Side-chain edits in an antibody Fv designed against a bacterial SHSP domain protein

The target is a bacterial protein containing a small heat shock protein (SHSP) domain, and the sequence used may represent only one domain of it.

Target sequence: MLDQNQIDKDQTDAPVDIFESGKKTRVIVELAGVNEEDIRIDLSEDILIISASRGNQSYYKDVKLPRPSEGISGKIYNNGVLEVTLN

Starting Fv: VH: QVQLQQSGAELAKPGASVNLSCKASGYTFKHPLTHWVKQRPGQGLEWIGYIHLRLGSVSYNQQFKDKATLTADKSSSTAYMQLSRLTYEDSSVYYCARPDDELIGPFWLMAVWGTGTTVTVSS VL: DVLMTQIPLSLPVSLGDQASISCRSSQNLLDFDGNLQVEWYLQKPGQSPKLLIYKDLFRVSGVPDRFSGSGSGTDFTLKISRVEAEDLGVYYCFQNLRRPKTFGSGTKLEIK

Modelled complex:
Amino acid sequence: MLDQNQIDKDQTDAPVDIFESGKKTRVIVELAGVNEEDIRIDLSEDILIISASRGNQSYYKDVKLPRPSEGISGKIYNNGVLEVTLN
Amino acid sequence: QVQLQQSGAELAKPGASVNLSCKASGYTFKHPLTHWVKQRPGQGLEWIGYIHLRLGSVSYNQQFKDKATLTADKSSSTAYMQLSRLTYEDSSVYYCARPDDELIGPFWLMAVWGTGTTVTVSS
Amino acid sequence: DVLMTQIPLSLPVSLGDQASISCRSSQNLLDFDGNLQVEWYLQKPGQSPKLLIYKDLFRVSGVPDRFSGSGSGTDFTLKISRVEAEDLGVYYCFQNLRRPKTFGSGTKLEIK
């Protein structure tokens, strides 16, 4: 099923944009071609971990935040773009 | 099964420093995060902090920010903790722990534990 | 810091008894997805801690179904329906939502 070129396909090339406004941080990740239900997001302090799958590929992205966050306040996936809001 | 290989027991004098290591064996970390936990003899568990081996991000329990320094070598999948200015109260077993490579729930789970490194501070 | 208060500190039982261990947090531990970020660990004498329950409700693979977690925002309970000898040791709750991550003080499950 999976071959070596498909397993652990590196997500480090996926664009990640981080915006801060007041106490909120927004993280925007291009994750085209995944189902929203397959996107998992975990937060621990200043690390946001995103994983998803598309067919036989696994995507994962560990994002270092500019500062520790107290929690996820929003999650929107639309048109292949994931937006996570953190406070 | 996956194991975390911790460095051997340390005997040190008050005021000295020690370096502890925790190496994951046998596979590639997807989420290379390592926690450190302290347990004094006959006492409970205290979370010291974590380090993300690839990102270099560290988080400390405030109680330990002037005691412990977390570093890592991502090429060898090894996390390190230096304990500085040792006192008798630093005599403890120190555990490292990490998430399971199979993603079971939150990525922060301390699902795999080392066997601990005993540090004894004695004059 | 989130204070995790465990009661009782010691719980003497006979084998076969039901055991119930309580943990209370000083802050609400419900995350955005509606999960309670509480974990339970067992440390048997001379061993490393072992993760039993995460997100309040979910048993790690290999943990017997006699262990169950329940709770709400700040109040959490670990139940063991029929205590067996291998269940003896010290149980810790742990919150994994707020900085710094914190353990409860421990509950020793022991034979009376």

The site lies mainly on strands, within Arg40 to Ser51, Ser58 to Lys64 and Glu70 to Lys75, and includes loop residues such as Glu45 and Asp46. All structures and binding outcomes here are computed predictions, not experimental measurements.

Binder residues are marked HC (heavy chain) or LC (light chain) and numbered sequentially along each chain, not by an antibody scheme. Unmarked residues belong to the target. Each mutant is made from, and compared with, the best design so far, beginning with the starting Fv, which has no reliably modelled position on the target.

1. HC His31Gly, in CDR-H1, is predicted to bind more weakly than the starting Fv. Neither version settles into a dependable pose, so contacts cannot explain the difference. Glycine removes the side chain and may loosen the loop. HC His31 stays.

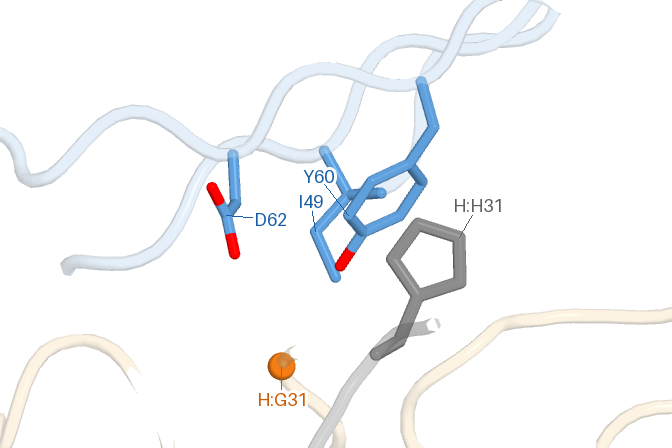
HC His31Gly is shown with target Ile49, Tyr60 and Asp62, with the old side chain in gray, the new in orange and target residues in blue. Only one of the repeated predictions is pictured each time, with dashes for its possible hydrogen bonds; only those that persist from model to model count as bonds in the text.

2. LC Arg99Ser, in CDR-L3, is predicted to bind much more tightly. The Fv now takes up a well-defined pose, with the serine lying against Glu45 and hydrogen bonding to it. Arginine might seem the natural partner for a glutamate, but a short hydroxyl side chain apparently fits this spot better. This mutant becomes the best design so far.

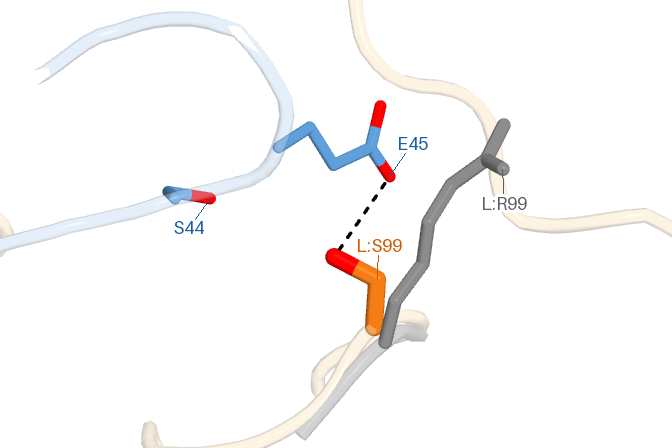
LC Arg99Ser is shown with target Ser44 and Glu45, the old binder superposed on the new pose.

3. With HC Pro32Leu, in CDR-H1, the Fv is predicted to bind much more weakly. The proline only grazes Asp62, yet the leucine mutant cannot be placed with confidence. So marginal a contact hardly accounts for the loss, and the ring may instead hold the loop in shape. The proline is retained.

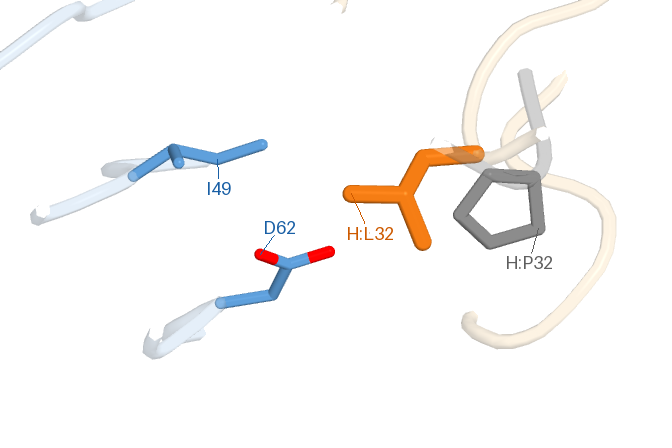
HC Pro32Leu is shown with target Ile49 and Asp62, the mutant superposed on the earlier pose.

4. The CDR-L3 mutant LC Ser99Gly is predicted to bind much more weakly. Glycine has no hydroxyl to offer Glu45, and the pose becomes uncertain. The benefit of serine therefore seems to go beyond removing the bulk of arginine, probably through its hydrogen bond or a less flexible backbone. Serine stays.

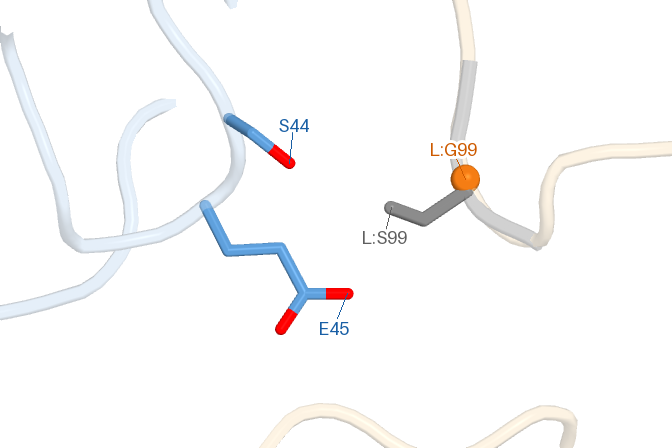
LC Ser99Gly is shown with target Ser44 and Glu45, the mutant overlaid on the earlier pose.

5. HC Phe107Arg, in CDR-H3, gives an Fv that is predicted to bind much more weakly. The phenylalanine rests against Asp42 and Ile49, whereas the arginine mutant has no dependable pose. A possible charge pair with Asp42 apparently cannot replace a flat, nonpolar ring beside Ile49. The edit is dropped.

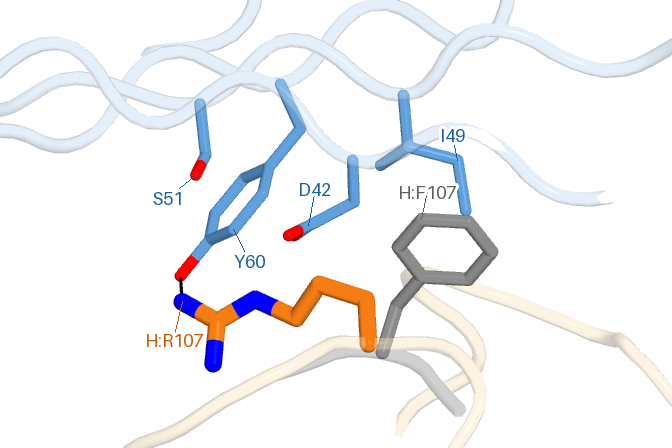
HC Phe107Arg is shown with target Asp42, Ile49, Ser51 and Tyr60.

6. At the next CDR-H3 position, HC Trp108His is predicted to bind much more weakly. Tryptophan covers Asp42, Leu43, Ser44 and Ile47, and with histidine the model no longer finds a clear arrangement. The smaller, more polar ring is probably a poor match for this partly hydrophobic surface. The edit is not kept.

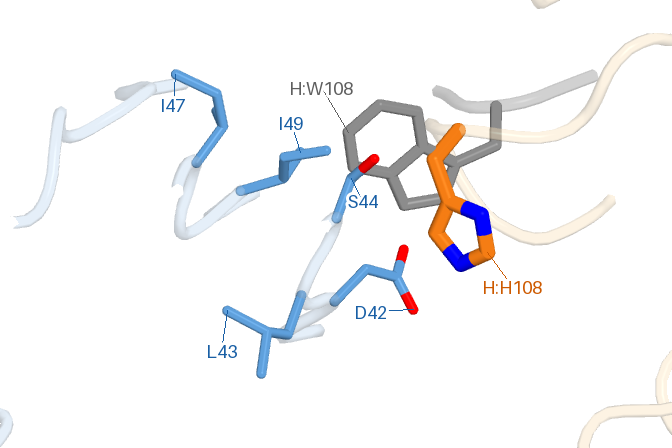
HC Trp108His is shown with target Asp42, Leu43, Ser44, Ile47 and Ile49.

7. The mutant HC Trp108Phe is predicted to bind much more tightly. Phenylalanine keeps the tryptophan's contacts with Asp42, Leu43, Ser44 and Ile47 and also reaches Ile49. Next door, HC Phe107 gains a backbone hydrogen bond to Asp42 and a contact with Tyr60. A compact, wholly nonpolar ring seems to let the loop sit more snugly on the strands. The edit is carried forward alongside LC Ser99.

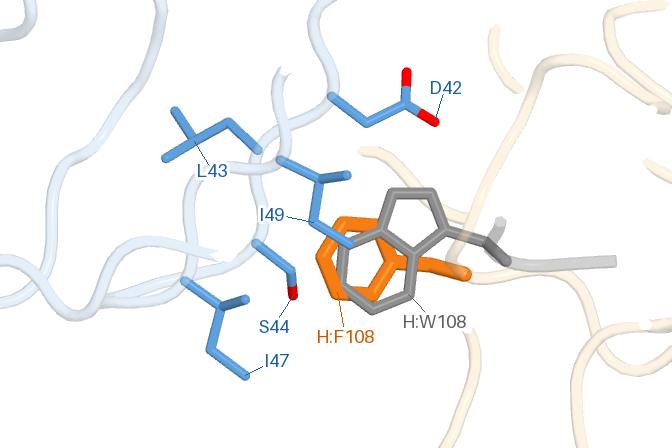
HC Trp108Phe is shown with target Asp42, Leu43, Ser44, Ile47 and Ile49.

8. In CDR-H2, HC Arg54Tyr is predicted to bind more weakly. Arginine contacts Gln11 and Asp62 and forms a salt bridge with the latter, while tyrosine lies against Asp8 instead. HC His31 picks up a hydrogen bond to Asp62, but this apparently does not make up for the lost charge pair. Arginine is retained.

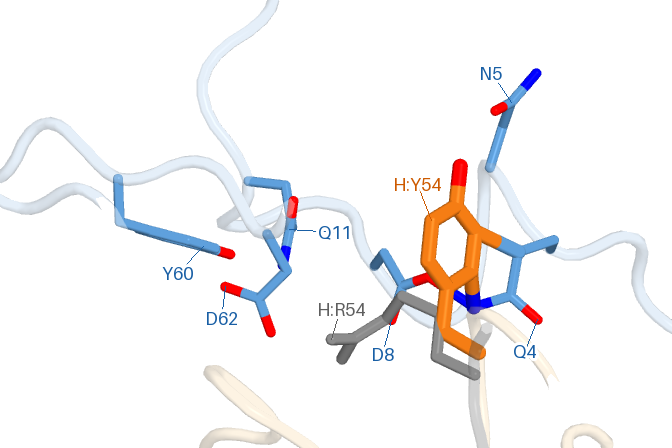
HC Arg54Tyr is shown with nearby target residues, including Asp8, Gln11, Tyr60 and Asp62.

9. HC Lys30Ile, in CDR-H1, is predicted to bind about as tightly as the best design so far. Both residues lie against Tyr60, although the backbone hydrogen bond to it is absent with isoleucine. HC Phe107 also loses touch with Tyr60, while HC His31 gains contact with Ile49 and a hydrogen bond to Asp62. These changes may roughly cancel, and lysine stays.

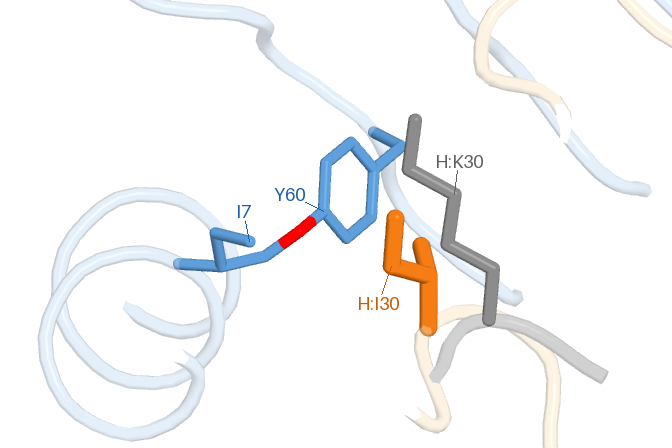
HC Lys30Ile is shown with target Ile7 and Tyr60.

10. Carrying HC Phe108Tyr in CDR-H3, the Fv is predicted to bind much more weakly. Tyrosine keeps Leu43 and Ser44 but loses Asp42, Ile47 and Ile49, and the whole pose shifts. Contacts form with Glu45 and Lys64, while those of HC Tyr50 with Ser44, HC Phe107 with Tyr60 and LC Phe32 with Ser73 are lost. The added hydroxyl probably cannot be accommodated near the isoleucines, consistent with the poor result for polar histidine. Phenylalanine stays.

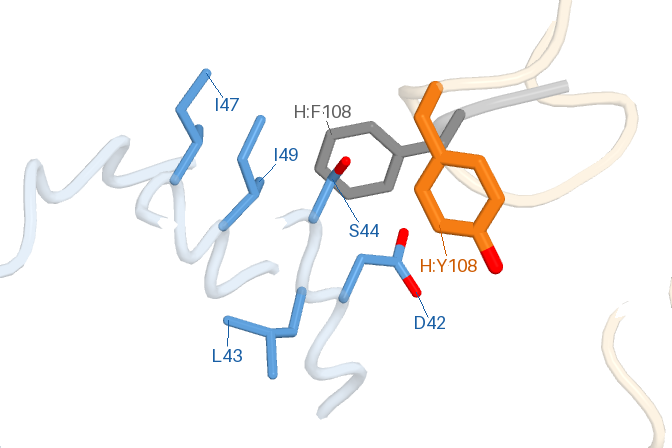
HC Phe108Tyr is shown with target Asp42, Leu43, Ser44, Ile47 and Ile49.

11. LC Ser99Tyr, in CDR-L3, is predicted to bind much more weakly. The serine's close contact and hydrogen bond with Glu45 give way to an ill-defined pose. Tyrosine also has a hydroxyl, but carries it on a large ring, far from the backbone. Together with arginine and glycine, this suggests that the position needs both small size and a hydrogen-bonding group. Serine is kept.

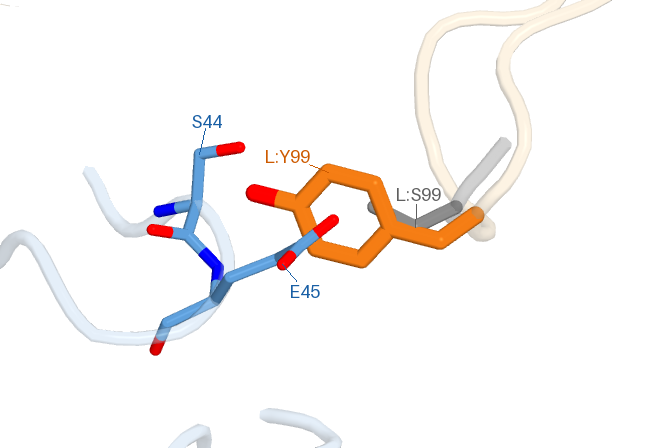
LC Ser99Tyr is shown with target Ser44 and Glu45, the mutant superposed on the earlier pose.

12. The CDR-H3 mutant HC Pro106Leu is predicted to bind more weakly. Either residue only brushes Asp42, but with leucine the adjacent HC Phe107 loses its backbone hydrogen bond to that aspartate, while HC His31 gains a hydrogen bond to Asp62. Proline may help by fixing the backbone in a shape that suits Asp42, and it is retained.

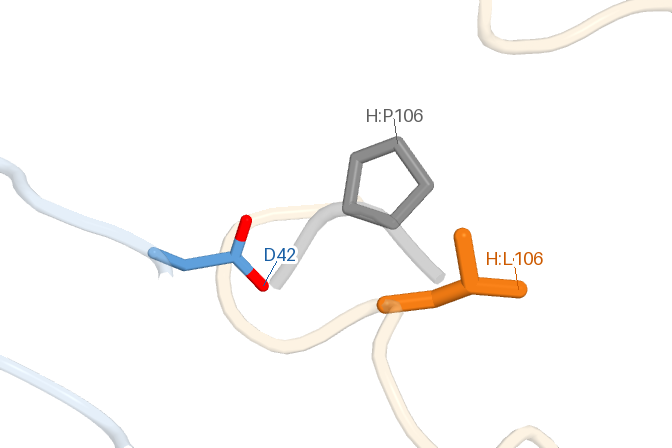
HC Pro106Leu is shown with target Asp42.

13. With LC Asp33Phe and LC Gln37Lys together in CDR-L1, the Fv is predicted to bind more tightly. The aspartate made only a glancing contact with Lys75, whereas phenylalanine nestles against Ile41 and Ile72. The glutamine had no consistent partner, whereas lysine forms a salt bridge with Asp42. HC Leu103 also gains a backbone hydrogen bond to Ser51. Each new side chain suits its surroundings, but neither is tested alone, so the gain belongs to the pair. Both edits are carried forward.

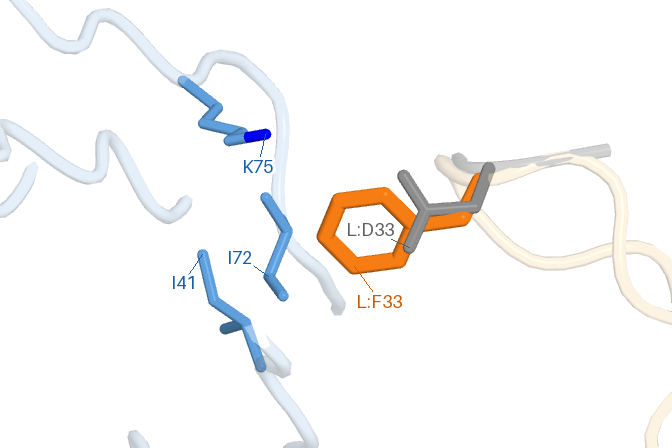
LC Asp33Phe is shown with target Ile41, Ile72 and Lys75.

14. HC Ile104Leu, in CDR-H3, is predicted to bind with essentially unchanged strength. Isoleucine just reaches Arg40, and leucine has no lasting target contact. The backbone hydrogen bond from HC Leu103 to Ser51 disappears, while HC Arg54 gains a hydrogen bond to the backbone of Asp62. This side chain seems peripheral to the interface, and isoleucine stays.

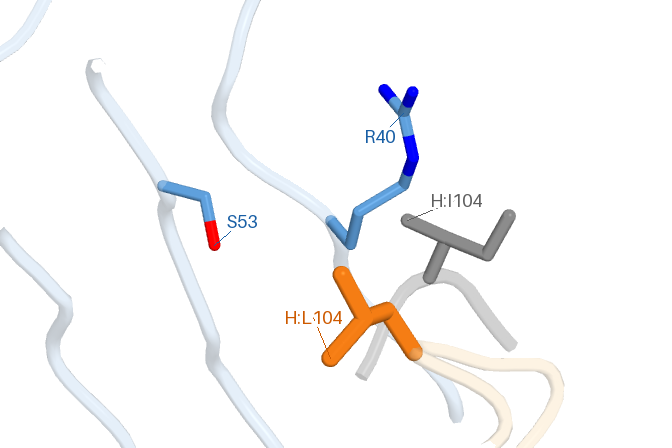
HC Ile104Leu is shown with target Arg40 and Ser53.

15. The double mutant HC Tyr50Asp and HC Phe108Trp, in CDR-H2 and CDR-H3, is predicted to bind much more weakly. The tyrosine had contacted Ser44 and Ile47 and hydrogen bonded to the side chain and backbone of Ser44, while the phenylalanine lay across Asp42, Leu43, Ser44, Ile47 and Ile49. No reliable pose remains. Aspartate brings negative charge to an already acidic region, and tryptophan fared worse than phenylalanine earlier, so either or both could be responsible. Neither edit is kept.

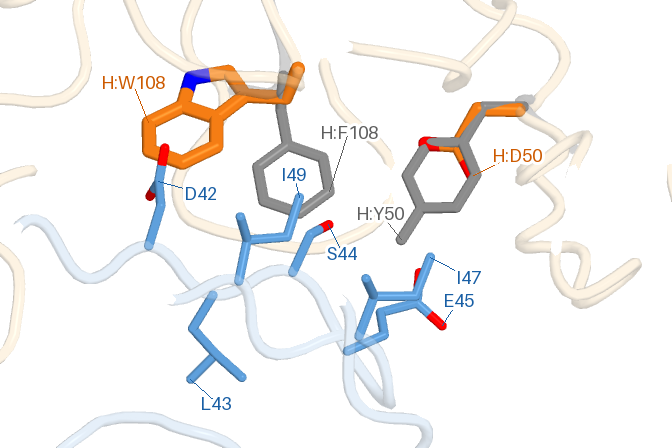
HC Tyr50Asp and HC Phe108Trp are shown with target Asp42, Leu43, Ser44, Glu45, Ile47 and Ile49, the mutant overlaid on the earlier pose.

16. HC Tyr50Phe, in CDR-H2, is predicted to bind more weakly. The ring still meets Ser44 and Ile47 and now touches Glu45, but the hydrogen bonds to Ser44 go with the hydroxyl. Nearby, HC Ser59 trades its hydrogen bond to Glu45 for a simple contact, LC Ser99 no longer lies closely against Glu45, and HC Ser57 reaches Lys64. The hydroxyl probably anchors this polar part of the interface, in contrast to its effect at HC 108. Tyrosine stays.

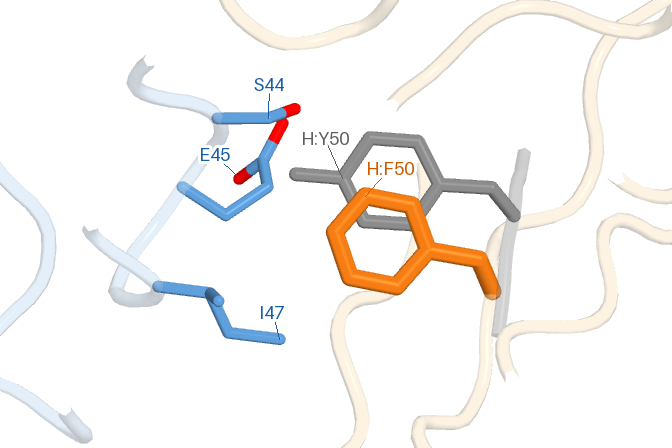
HC Tyr50Phe is shown with target Ser44, Glu45 and Ile47.

17. Also in CDR-H2, HC His52Tyr is predicted to bind about as tightly as before. Like histidine, tyrosine contacts Ile47 and hydrogen bonds to Asp62, and it adds closer contact with Asp62 and a hydrogen bond to Tyr60. The additions bring no clear gain, which suggests that either polar ring serves here. Histidine is retained.

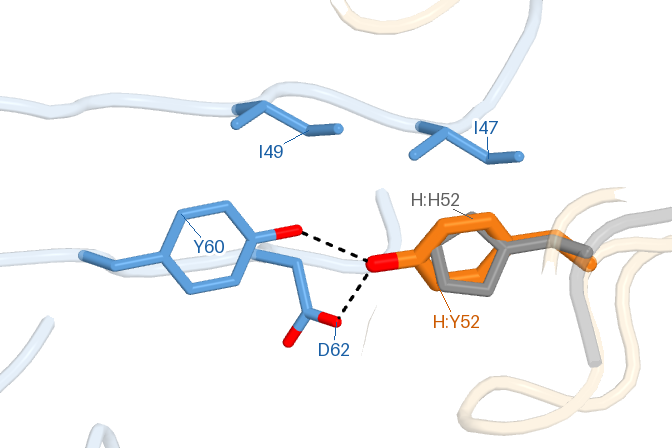
HC His52Tyr is shown with target Ile47, Ile49, Tyr60 and Asp62.

18. With HC Lys30Thr, in CDR-H1, the Fv is predicted to bind neither more tightly nor more weakly. Threonine preserves both the contact with Tyr60 and the backbone hydrogen bond to it. Since isoleucine is tolerated too, the lysine's charge appears unimportant. The edit is not adopted.

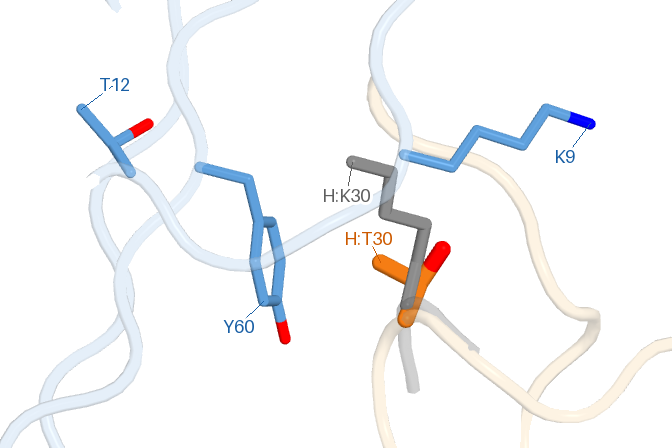
HC Lys30Thr is shown with target Lys9, Thr12 and Tyr60.

The best design overall is mutant 13, which carries HC Trp108Phe, LC Asp33Phe, LC Gln37Lys and LC Arg99Ser. It is predicted to bind much more tightly than the starting Fv, with a confidently modelled interface.

Final Fv: VH: QVQLQQSGAELAKPGASVNLSCKASGYTFKHPLTHWVKQRPGQGLEWIGYIHLRLGSVSYNQQFKDKATLTADKSSSTAYMQLSRLTYEDSSVYYCARPDDELIGPFFLMAVWGTGTTVTVSS VL: DVLMTQIPLSLPVSLGDQASISCRSSQNLLDFFGNLKVEWYLQKPGQSPKLLIYKDLFRVSGVPDRFSGSGSGTDFTLKISRVEAEDLGVYYCFQNLRSPKTFGSGTKLEIK

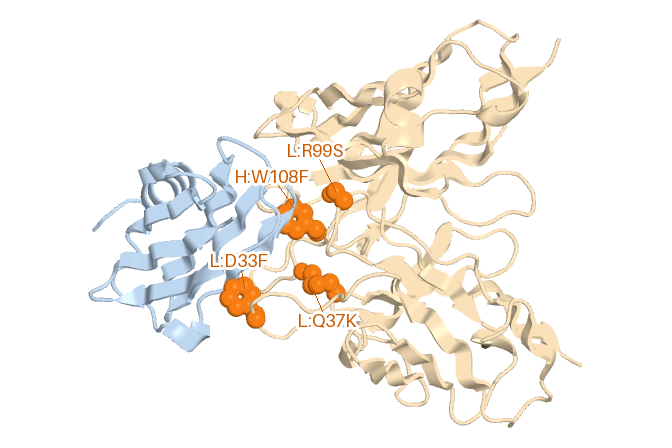
The whole final complex is shown with the target in pale blue, the binder in pale orange and side chains that differ from the start as orange spheres.

The predictions favor nonpolar rings over the strand surface around Ile47 and Ile49, supplied by HC Phe107 and HC Phe108. Around Ser44 and Glu45 they favor well-placed hydroxyls, on a ring at HC Tyr50 and on a short side chain at LC Ser99. They also favor a positive charge facing Asp62, from HC Arg54, and the combination of LC Phe33 against Ile41 and Ile72 with LC Lys37 opposite Asp42. HC 30, 52 and 104 tolerate the substitutions tried.

The changes to avoid, on these predictions, are a polar or larger ring at HC 108, arginine at HC 107, a bulky or absent side chain at LC 99, and loss of the hydroxyl at HC 50 or the charge at HC 54. HC His31 is preferred to glycine, and HC Pro32 and HC Pro106 to leucine, the prolines probably because they shape the loops that meet the target.